A tryptophan on a strand of the target, a DUF306 domain-containing protein from Paracoccaceae, offered its broad indole ring to a nanobody. The rest of the site mixed hydrophobic side chains with polar and acidic ones.

Target sequence: MRPVFYAGIALGLAGNAWADASRFDGTYRINPDHQGCIVGEGDVVGAAFRIADGQLTSIESTCTLANPTNIRDMDAMLFDLECSGEGMEWSDRVFMMKKDDGSLLQVVDGMDFTYPPCTE

Starting nanobody sequence: QVQLQESGGGLVQAGGSLRLSCAASGNVPILFSMGWYRQAPGKEREFVAAIPMNKTTKYADSVKGRFTISRDNAKNTVYLQMNSLKPEDTAVYYCASIFLGYWGQGTQVTVSS

The predicted pose of the binder on its target:
């Protein structure tokens, strides 16, 4: 059997597998009353959080996006947010989806939250 | 600006009970993961209890069985029911959203023997 039968899979999958884990990368606004989009902004506590390299970072905590479950055809995943900060470790199972406008939708335990992307 | 406001502190006799409340002001998701911390004079701030959105609660060993954390998402409020209070529970109690970096200003709890 020739490797040519696999060409489409190989070209599509190498970048897509890593890109799926990184599809939520970005900085997102938490507090609509503040203009800063910097994690740890000196004049605004919790103005933004950042997702990068499998981690979600806020001013006082870091969370690992662990135990992923991909939700096909929805641009969405389930994660355990495994967090630490101020001497505590904590975990929540969350649904996360990137909306068409770049906003991050988070659903946890019957609640939903939308975080606008930092665009500037 | 988002603020956390603690209430329900006060003076109570040993063996008594208090219920602390933490109300959120502002229209942001500050109830994502909430906790209570306390600080006695001259001591480091210590963890008391935490409740995530999935309501799997955590407690410091020193308060297990005596304190109960709960939340009312419709009211954006977190509670700490403190029973069987001891003089060593005397502290300023702080409500916090650690993930989001919000802290209340604290409420004093004093337990007299």
């Amino acid at each position: 059997m020739r490797p040519v039968f696999y060409a489409g899979i190989a070209l599509g999958l190498a970048g897509n597998a890593w890109a799926d884990a990184s599809r939520f990368d970005g900085t997102y606004r938490i507090n609509p009353d503040h203009q800063g989009c910097i994690v740890g902004e000196g004049d605004v506590v919790g103005a933004a959080f950042r997702i990068a390299d499998g981690q979600l970072t806020s001013i006082e905590s870091t969370c690992t996006l662990a135990n992923p479950t991909n939700i096909r055809d929805m641009d969405a995943m389930l994660f355990d947010l495994e967090c630490s900060g101020e001497g505590m470790e904590w975990s929540d199972r969350v649904f996360m989806m990137k909306k068409d406008d770049g906003s991050l939708l988070q659903v946890v335990d019957g609640m939903d939250f939308t975080y606008p992307p930092c665009t500037e | 600006q988002v603020q956390l406001q603690e209430s329900g502190g006060g003076l109570v006799q040993a063996g008594g009970s208090l219920r602390l409340s933490c109300a959120a002001s502002g229209n942001v998701p500050i109830l994502f993961s909430m906790g209570w911390y306390r600080q006695a004079p001259g001591k480091e701030r210590e963890f008391v209890a935490a409740i995530p959105m999935n309501k799997t609660t955590k407690y410091a060993d020193s308060v297990k069985g005596r304190f109960t954390i709960s939340r009312d998402n419709a009211k954006n409020t977190v509670y700490l029911q403190m029973n069987s209070l001891k003089p060593e529970d005397t502290a300023v109690y702080y409500c916090a959203s650690i993930f989001l970096g919000y802290w209340g200003q604290g409420t004093q709890v004093t337990v007299s023997s």

Every structure and every effect on binding was computed by a predictive model, and none was measured. Numbering runs sequentially along each chain and follows no antibody scheme.

Initially, the binder's Ser33, Pro52 and Lys58 surrounded that tryptophan, Trp90. CDR1 extended toward target Val108 and Phe113, while CDR3 lay along target Ser58. A script made each candidate from the reference, the best design up to that point.

## Candidate 1: positions 32 and 52

Histidine in place of Phe32 in CDR1, with methionine in place of Pro52 in CDR2, was predicted to impair binding. The phenylalanine had rested against target Leu81, Val94, Gln106 and Val108, and the proline against Trp90. The candidate could not be placed reliably, so its contacts offered no explanation.

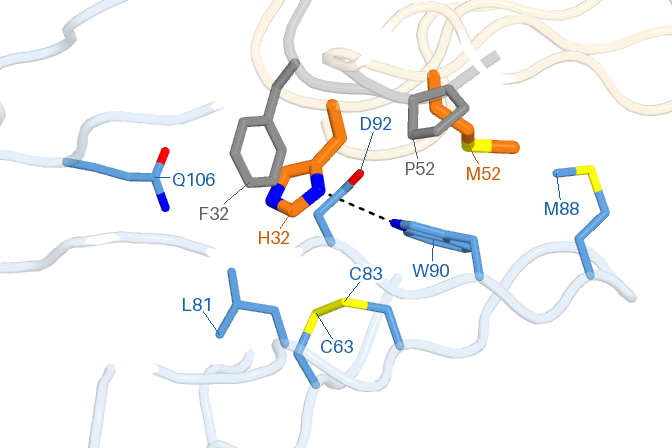
Histidine at 32 and methionine at 52 near target Leu81, Trp90 and Gln106, with old side chains gray, new ones orange and target residues blue. Each close-up shows one of several predicted models, with close polar atoms joined by dashes; the text goes by what most predictions agree on, which may be fewer bonds.

## Candidate 2: positions 32 and 33

Histidine in place of Phe32, with methionine in place of Ser33, ranked about level with the reference, which stayed. His32 traded hydrophobic packing for a hydrogen bond to target Gln106, while Met33 kept the contact with Trp90. This cast suspicion on Met52 in candidate 1, although Met33 might have masked a cost of the histidine.

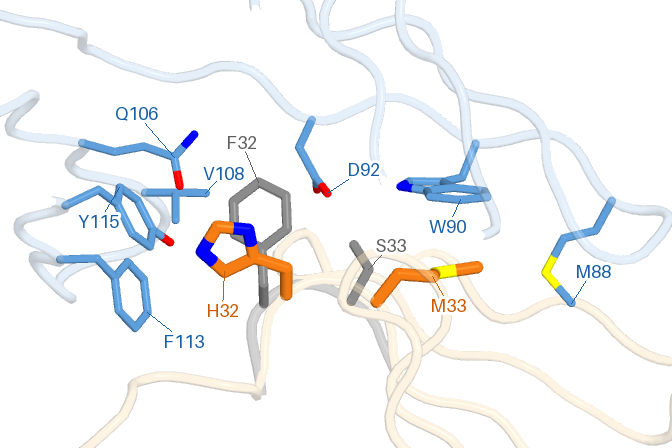
Histidine at 32 and methionine at 33 near target Trp90 and Gln106.

## Candidate 3: positions 29 and 52

Serine in place of Pro29 and threonine in place of Pro52 left predicted binding essentially unchanged, and neither was kept. Like the prolines, these small polar residues touched target Phe113 and Trp90, respectively. Binder Trp103 lost its hydrogen bond to target Glu60 without an evident net cost.

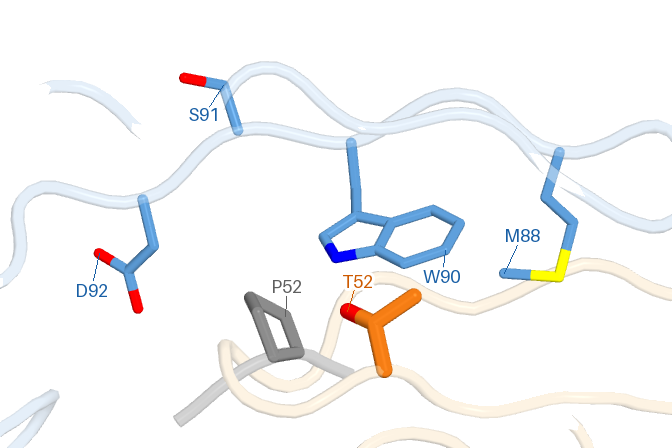
Threonine in place of Pro52 near target Met88 and Trp90.

## Candidate 4: positions 33 and 99

With leucine in place of Ser33 and methionine in place of Phe99 in CDR3, the modelled interface improved, giving a new reference. Leu33 offered target Trp90 a larger hydrophobic side chain. Met99 gave up the phenylalanine's contacts with target Leu56 and Cys63 but reached Ser61 and Trp90, keeping a backbone hydrogen bond to Ser58 and adding one to Glu60. Together the replacements may have buried the indole better.

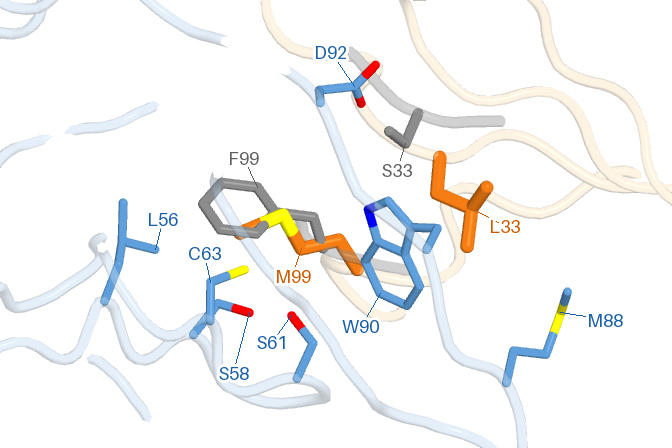
Methionine at 99 and leucine at 33 near target Ser58, Ser61 and Trp90.

## Candidate 5: positions 53 and 54

Arginine in place of Met53 and tyrosine in place of Asn54 made binding far less likely, by the model. Both original CDR2 residues had formed backbone hydrogen bonds to target Asp92, and the methionine had covered Val108, Met111 and Phe113. Charge and bulk may have suited this patch poorly, but no dependable structure emerged to confirm it.

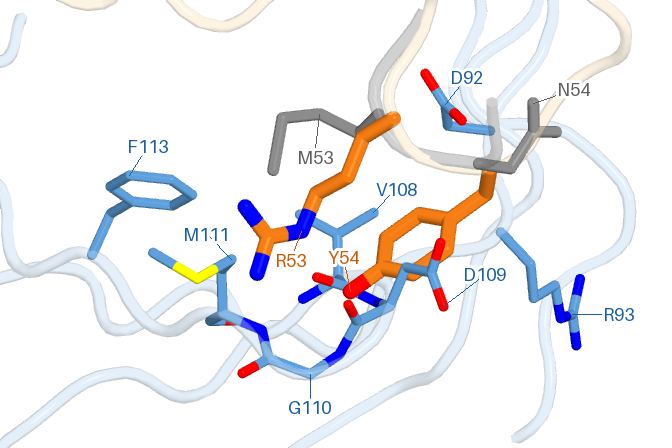
Arginine at 53 and tyrosine at 54, laid onto the reference pose near target Asp92, Val108 and Met111.

## Candidate 6: positions 28 and 32

Tyrosine in place of Val28, with serine in place of Phe32, was inferior by the score. Where valine had only grazed the target, Tyr28 lay against its Asn31 and Pro32 and hydrogen-bonded to its Asp33. Ser32, however, lost the contact with target Gln106 and found no lasting substitute. Removing the ring probably outweighed the gain.

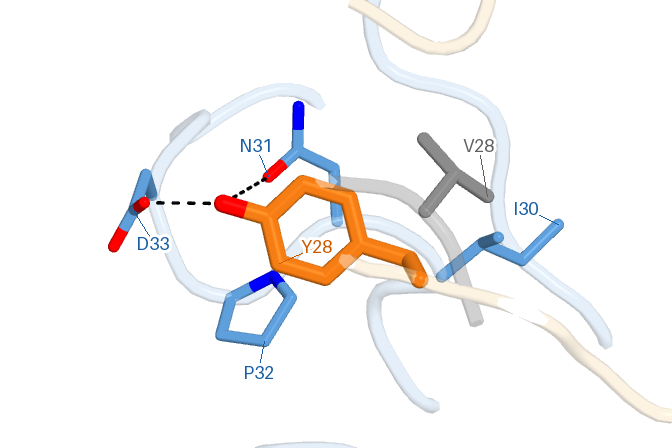
Tyrosine in place of Val28 near target Asn31, Pro32 and Asp33.

## Candidate 7: positions 32 and 100

Tyrosine in place of Phe32 and phenylalanine in place of Leu100 were predicted to improve binding, and both were carried forward. Phe32 had by then touched only target Gln106. Tyr32 hydrogen-bonded to it and also packed against Leu81, Asp92 and Val108, a mixed surface suited to a ring bearing a hydroxyl. In CDR3, Phe100 kept target Ile30 and added Phe49. Either replacement could have supplied the gain.

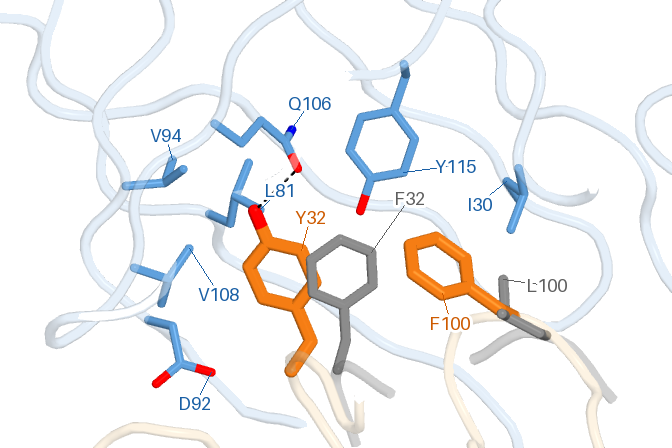
Phenylalanine at 100 and tyrosine at 32 near target Ile30, Leu81 and Gln106.

## Candidate 8: positions 31 and 33

With methionine in place of Leu31 and arginine in place of Leu33, the modelled interface deteriorated sharply. Met31 lost the leucine's hold on target Val108 and Phe113. Arg33 kept target Trp90 and formed a salt bridge with Asp92, but left Met88. Between them, binder Tyr32 parted from target Leu81 and Gln106, suggesting that the salt bridge did not repay the disturbance to CDR1.

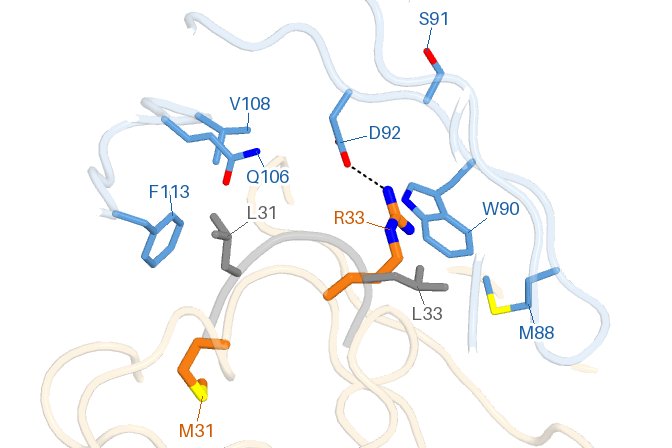
Arginine at 33 and methionine at 31 near target Trp90, Asp92 and Val108.

## Candidate 9: positions 31 and 101

Threonine in place of Leu31, with serine in place of Gly101, ranked worse. The glycine had hardly met the target, whereas Ser101 touched its Ile59 and paired backbones with its Asp43. The shorter Thr31 retained target Phe113 but lost Val108, perhaps costing more than CDR3 gained.

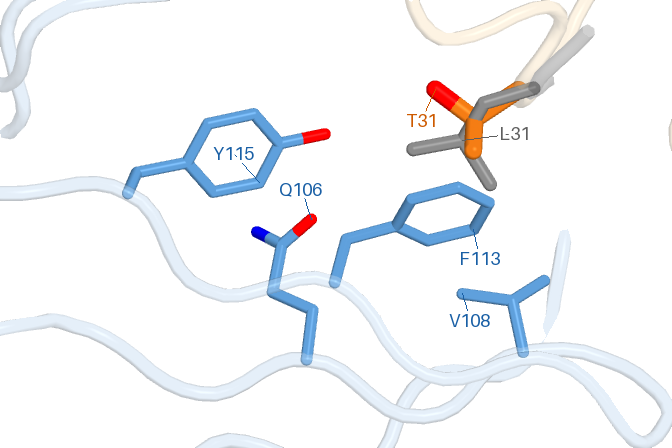
Threonine in place of Leu31 near target Val108 and Phe113.

## Candidate 10: positions 30 and 31

Proline in place of Ile30, with methionine in place of Leu31, was superior by the score and became the reference. The isoleucine had only brushed the target. Pro30 took over target Val108 and Phe113 from position 31, where methionine made no persistent contact, and binder Asn27 also reached Phe113. Proline restricts the backbone and may have settled CDR1 into a favorable shape, though it was not tested alone.

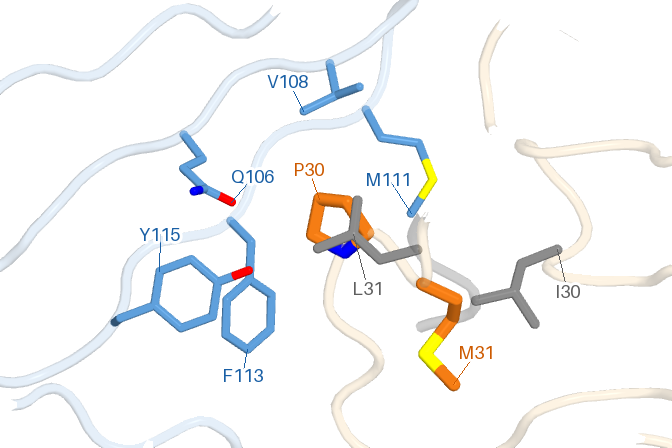
Proline at 30 and methionine at 31 near target Val108 and Phe113, with the old binder laid onto the new pose.

## Candidate 11: positions 29 and 54

Glycine in place of Pro29 and aspartate in place of Asn54 were predicted to impair binding severely. The proline had rested on target Phe113 and Tyr115, and the asparagine had hydrogen-bonded with Ser91 and Asp92. Glycine may have loosened CDR1, and aspartate may have repelled target Asp92, but the modelled placement was too uncertain to tell.

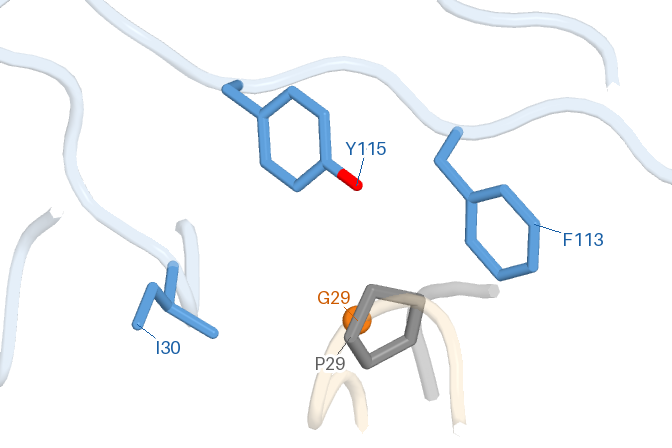
Glycine in place of Pro29 near target Phe113 and Tyr115.

## Candidate 12: positions 32 and 100

Phenylalanine in place of Tyr32 and leucine in place of Phe100, reversing candidate 7, ranked far worse. Leu100 still touched target Ile30. Phe32 lay against target Gln106 and Phe113, without the hydrogen bond or the packing against Leu81, Asp92 and Val108. The contacts implicated the missing hydroxyl, although the two replacements were never separated.

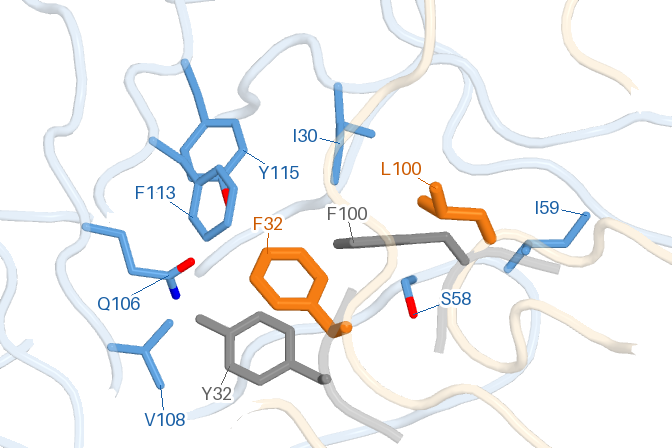
Phenylalanine at 32 and leucine at 100 near target Ile30, Gln106 and Phe113.

## Candidate 13: positions 29 and 30

With methionine in place of Pro29 and tyrosine in place of Pro30, the nanobody was much less likely to bind, by the model. Met29 kept target Phe113 but exchanged Tyr115 for Pro32, while Tyr30 left target Val108 and Phe113 to hydrogen-bond with Asn31. The binder shifted, consistent with the prolines having shaped the loop.

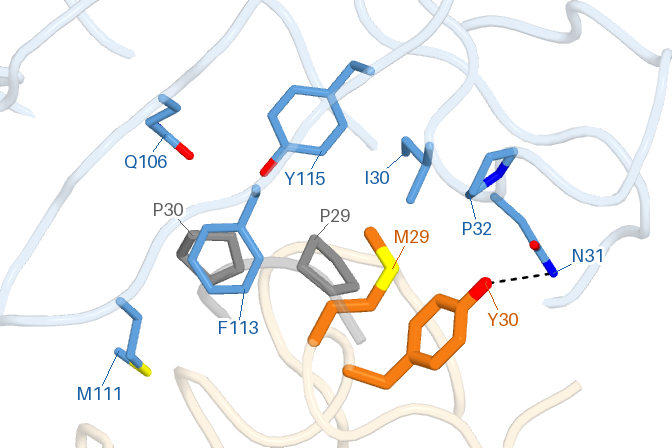
Methionine at 29 and tyrosine at 30 near target Asn31, Pro32 and Phe113.

## Candidate 14: positions 30 and 33

Phenylalanine in place of Pro30, with tyrosine in place of Leu33, was greatly inferior by the score. Tyr33 preserved the contacts with target Met88 and Trp90, but Phe30 lost Val108 and Phe113 and found no stable partner. Binder Tyr32 also lost its hydrogen bond to target Gln106, so the larger rings may have distorted CDR1.

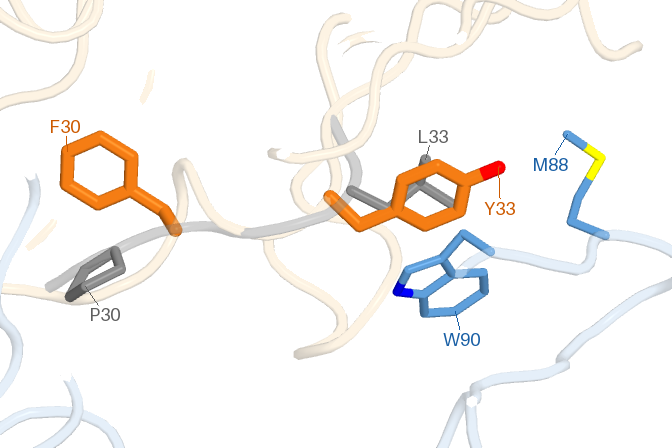
Phenylalanine at 30 and tyrosine at 33, shown with target Met88 and Trp90 and the old binder laid onto the new pose.

## Candidate 15: positions 58 and 99

With asparagine in place of Lys58 and lysine in place of Met99, the modelled interface deteriorated greatly. Asn58 lost the hydrogen bond to the backbone of target Glu89 and scarcely reached Met88. Lys99 left target Trp90 to hydrogen-bond with Gln106 and Tyr115. The binder shifted and its Asn27 and Pro29 came off target Phe113, possibly to accommodate the charged amine.

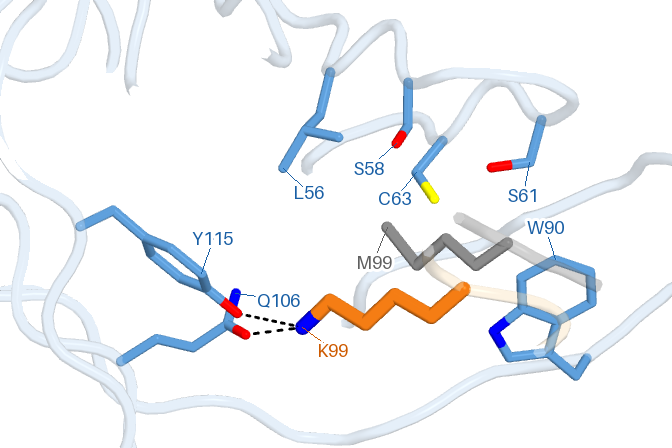
Lysine in place of Met99 near target Trp90, Gln106 and Tyr115.

## Candidate 16: positions 29 and 33

Isoleucine in place of both Pro29 and Leu33 ranked much worse. Ile29 lost target Phe113 and Tyr115, while Ile33 kept Trp90 but lost Met88. Isoleucine branches close to the backbone, which may have suited this loop poorly at either position.

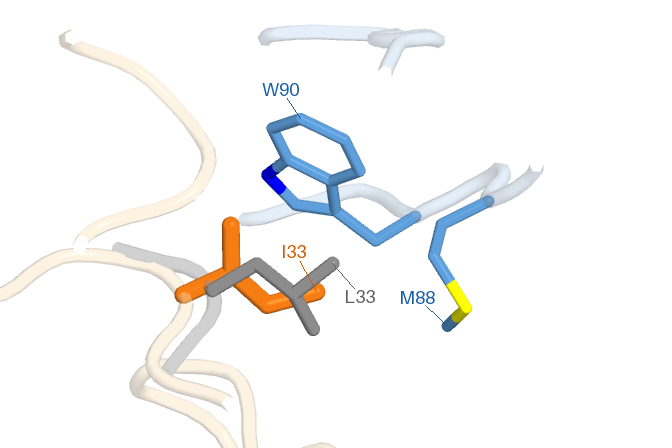
Isoleucine in place of Leu33 near target Met88 and Trp90.

## Candidate 17: positions 29 and 33

Glycine in place of Pro29 and valine in place of Leu33 were predicted to impair binding heavily. Val33 retained target Met88 and Trp90, but Gly29 only skimmed Phe113 and Tyr115, and binder Pro30 slipped off target Val108. Losing the ring at 29 therefore seemed the likelier cause.

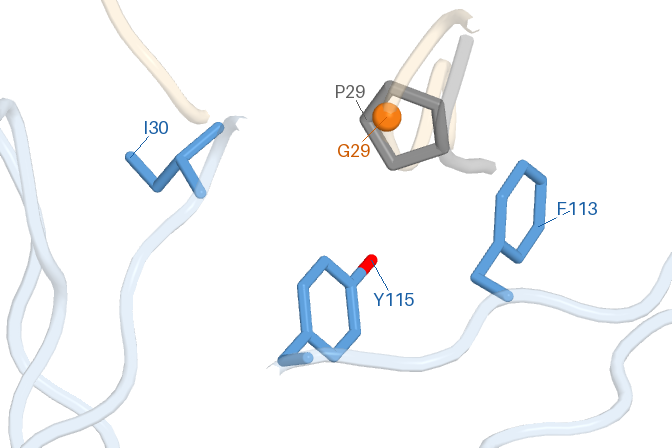
Glycine in place of Pro29 near target Ile30, Phe113 and Tyr115.

## Candidate 18: positions 33 and 53

Proline in place of Leu33, with leucine in place of Met53, was far inferior by the score. Pro33 held target Trp90 but lost Met88. Leu53 kept only target Val108, giving up Asp109, Met111 and Asp92, including the backbone hydrogen bond. Binder Tyr32 also left target Leu81 and Asp92, suggesting that shape mattered here as well as hydrophobicity.

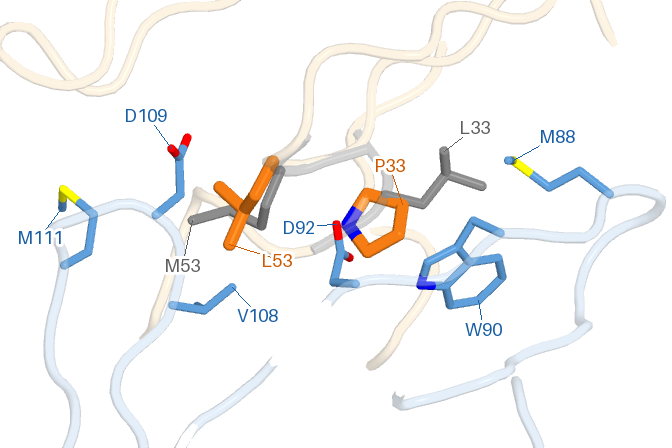
Leucine at 53 and proline at 33 near target Trp90, Asp92 and Val108.

## What the predictions favored

The best design was candidate 10, which carried Pro30, Met31, Tyr32, Leu33, Met99 and Phe100. It ranked far better than the start, although confidence in its predicted interface was only moderate.

Final sequence: QVQLQESGGGLVQAGGSLRLSCAASGNVPPMYLMGWYRQAPGKEREFVAAIPMNKTTKYADSVKGRFTISRDNAKNTVYLQMNSLKPEDTAVYYCASIMFGYWGQGTQVTVSS

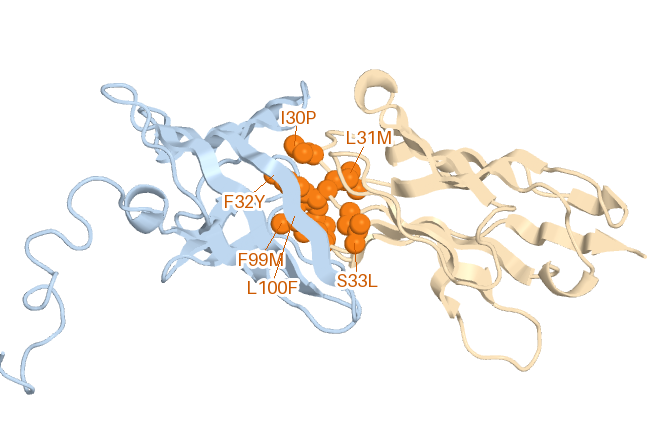
The whole final complex, with the target pale blue, the binder pale orange and side chains that differ from the start as orange spheres.

The predictions favored uncharged, aliphatic cover for target Trp90, supplied by binder Leu33 and Met99 alongside Pro52 and Ile98. In CDR1, they favored compact, rigid prolines at 29 and 30 against target Val108, Phe113 and Tyr115, and a tyrosine at 32 that could both pack and hydrogen-bond to target Gln106. In CDR2, flexible Met53, neutral Asn54 and long Lys58 hydrogen-bonded along the target strand from Glu89 to Asp92. Hydrophobic Phe100 covered target Ile30.

They disfavored candidates that put positive charge at binder positions 33, 53 or 99, shrank 32 to serine, or replaced either CDR1 proline once both were present. New polar contacts did not rescue candidates that lost CDR1 packing. Because every replacement came paired with another, these preferences for individual positions remained inferences.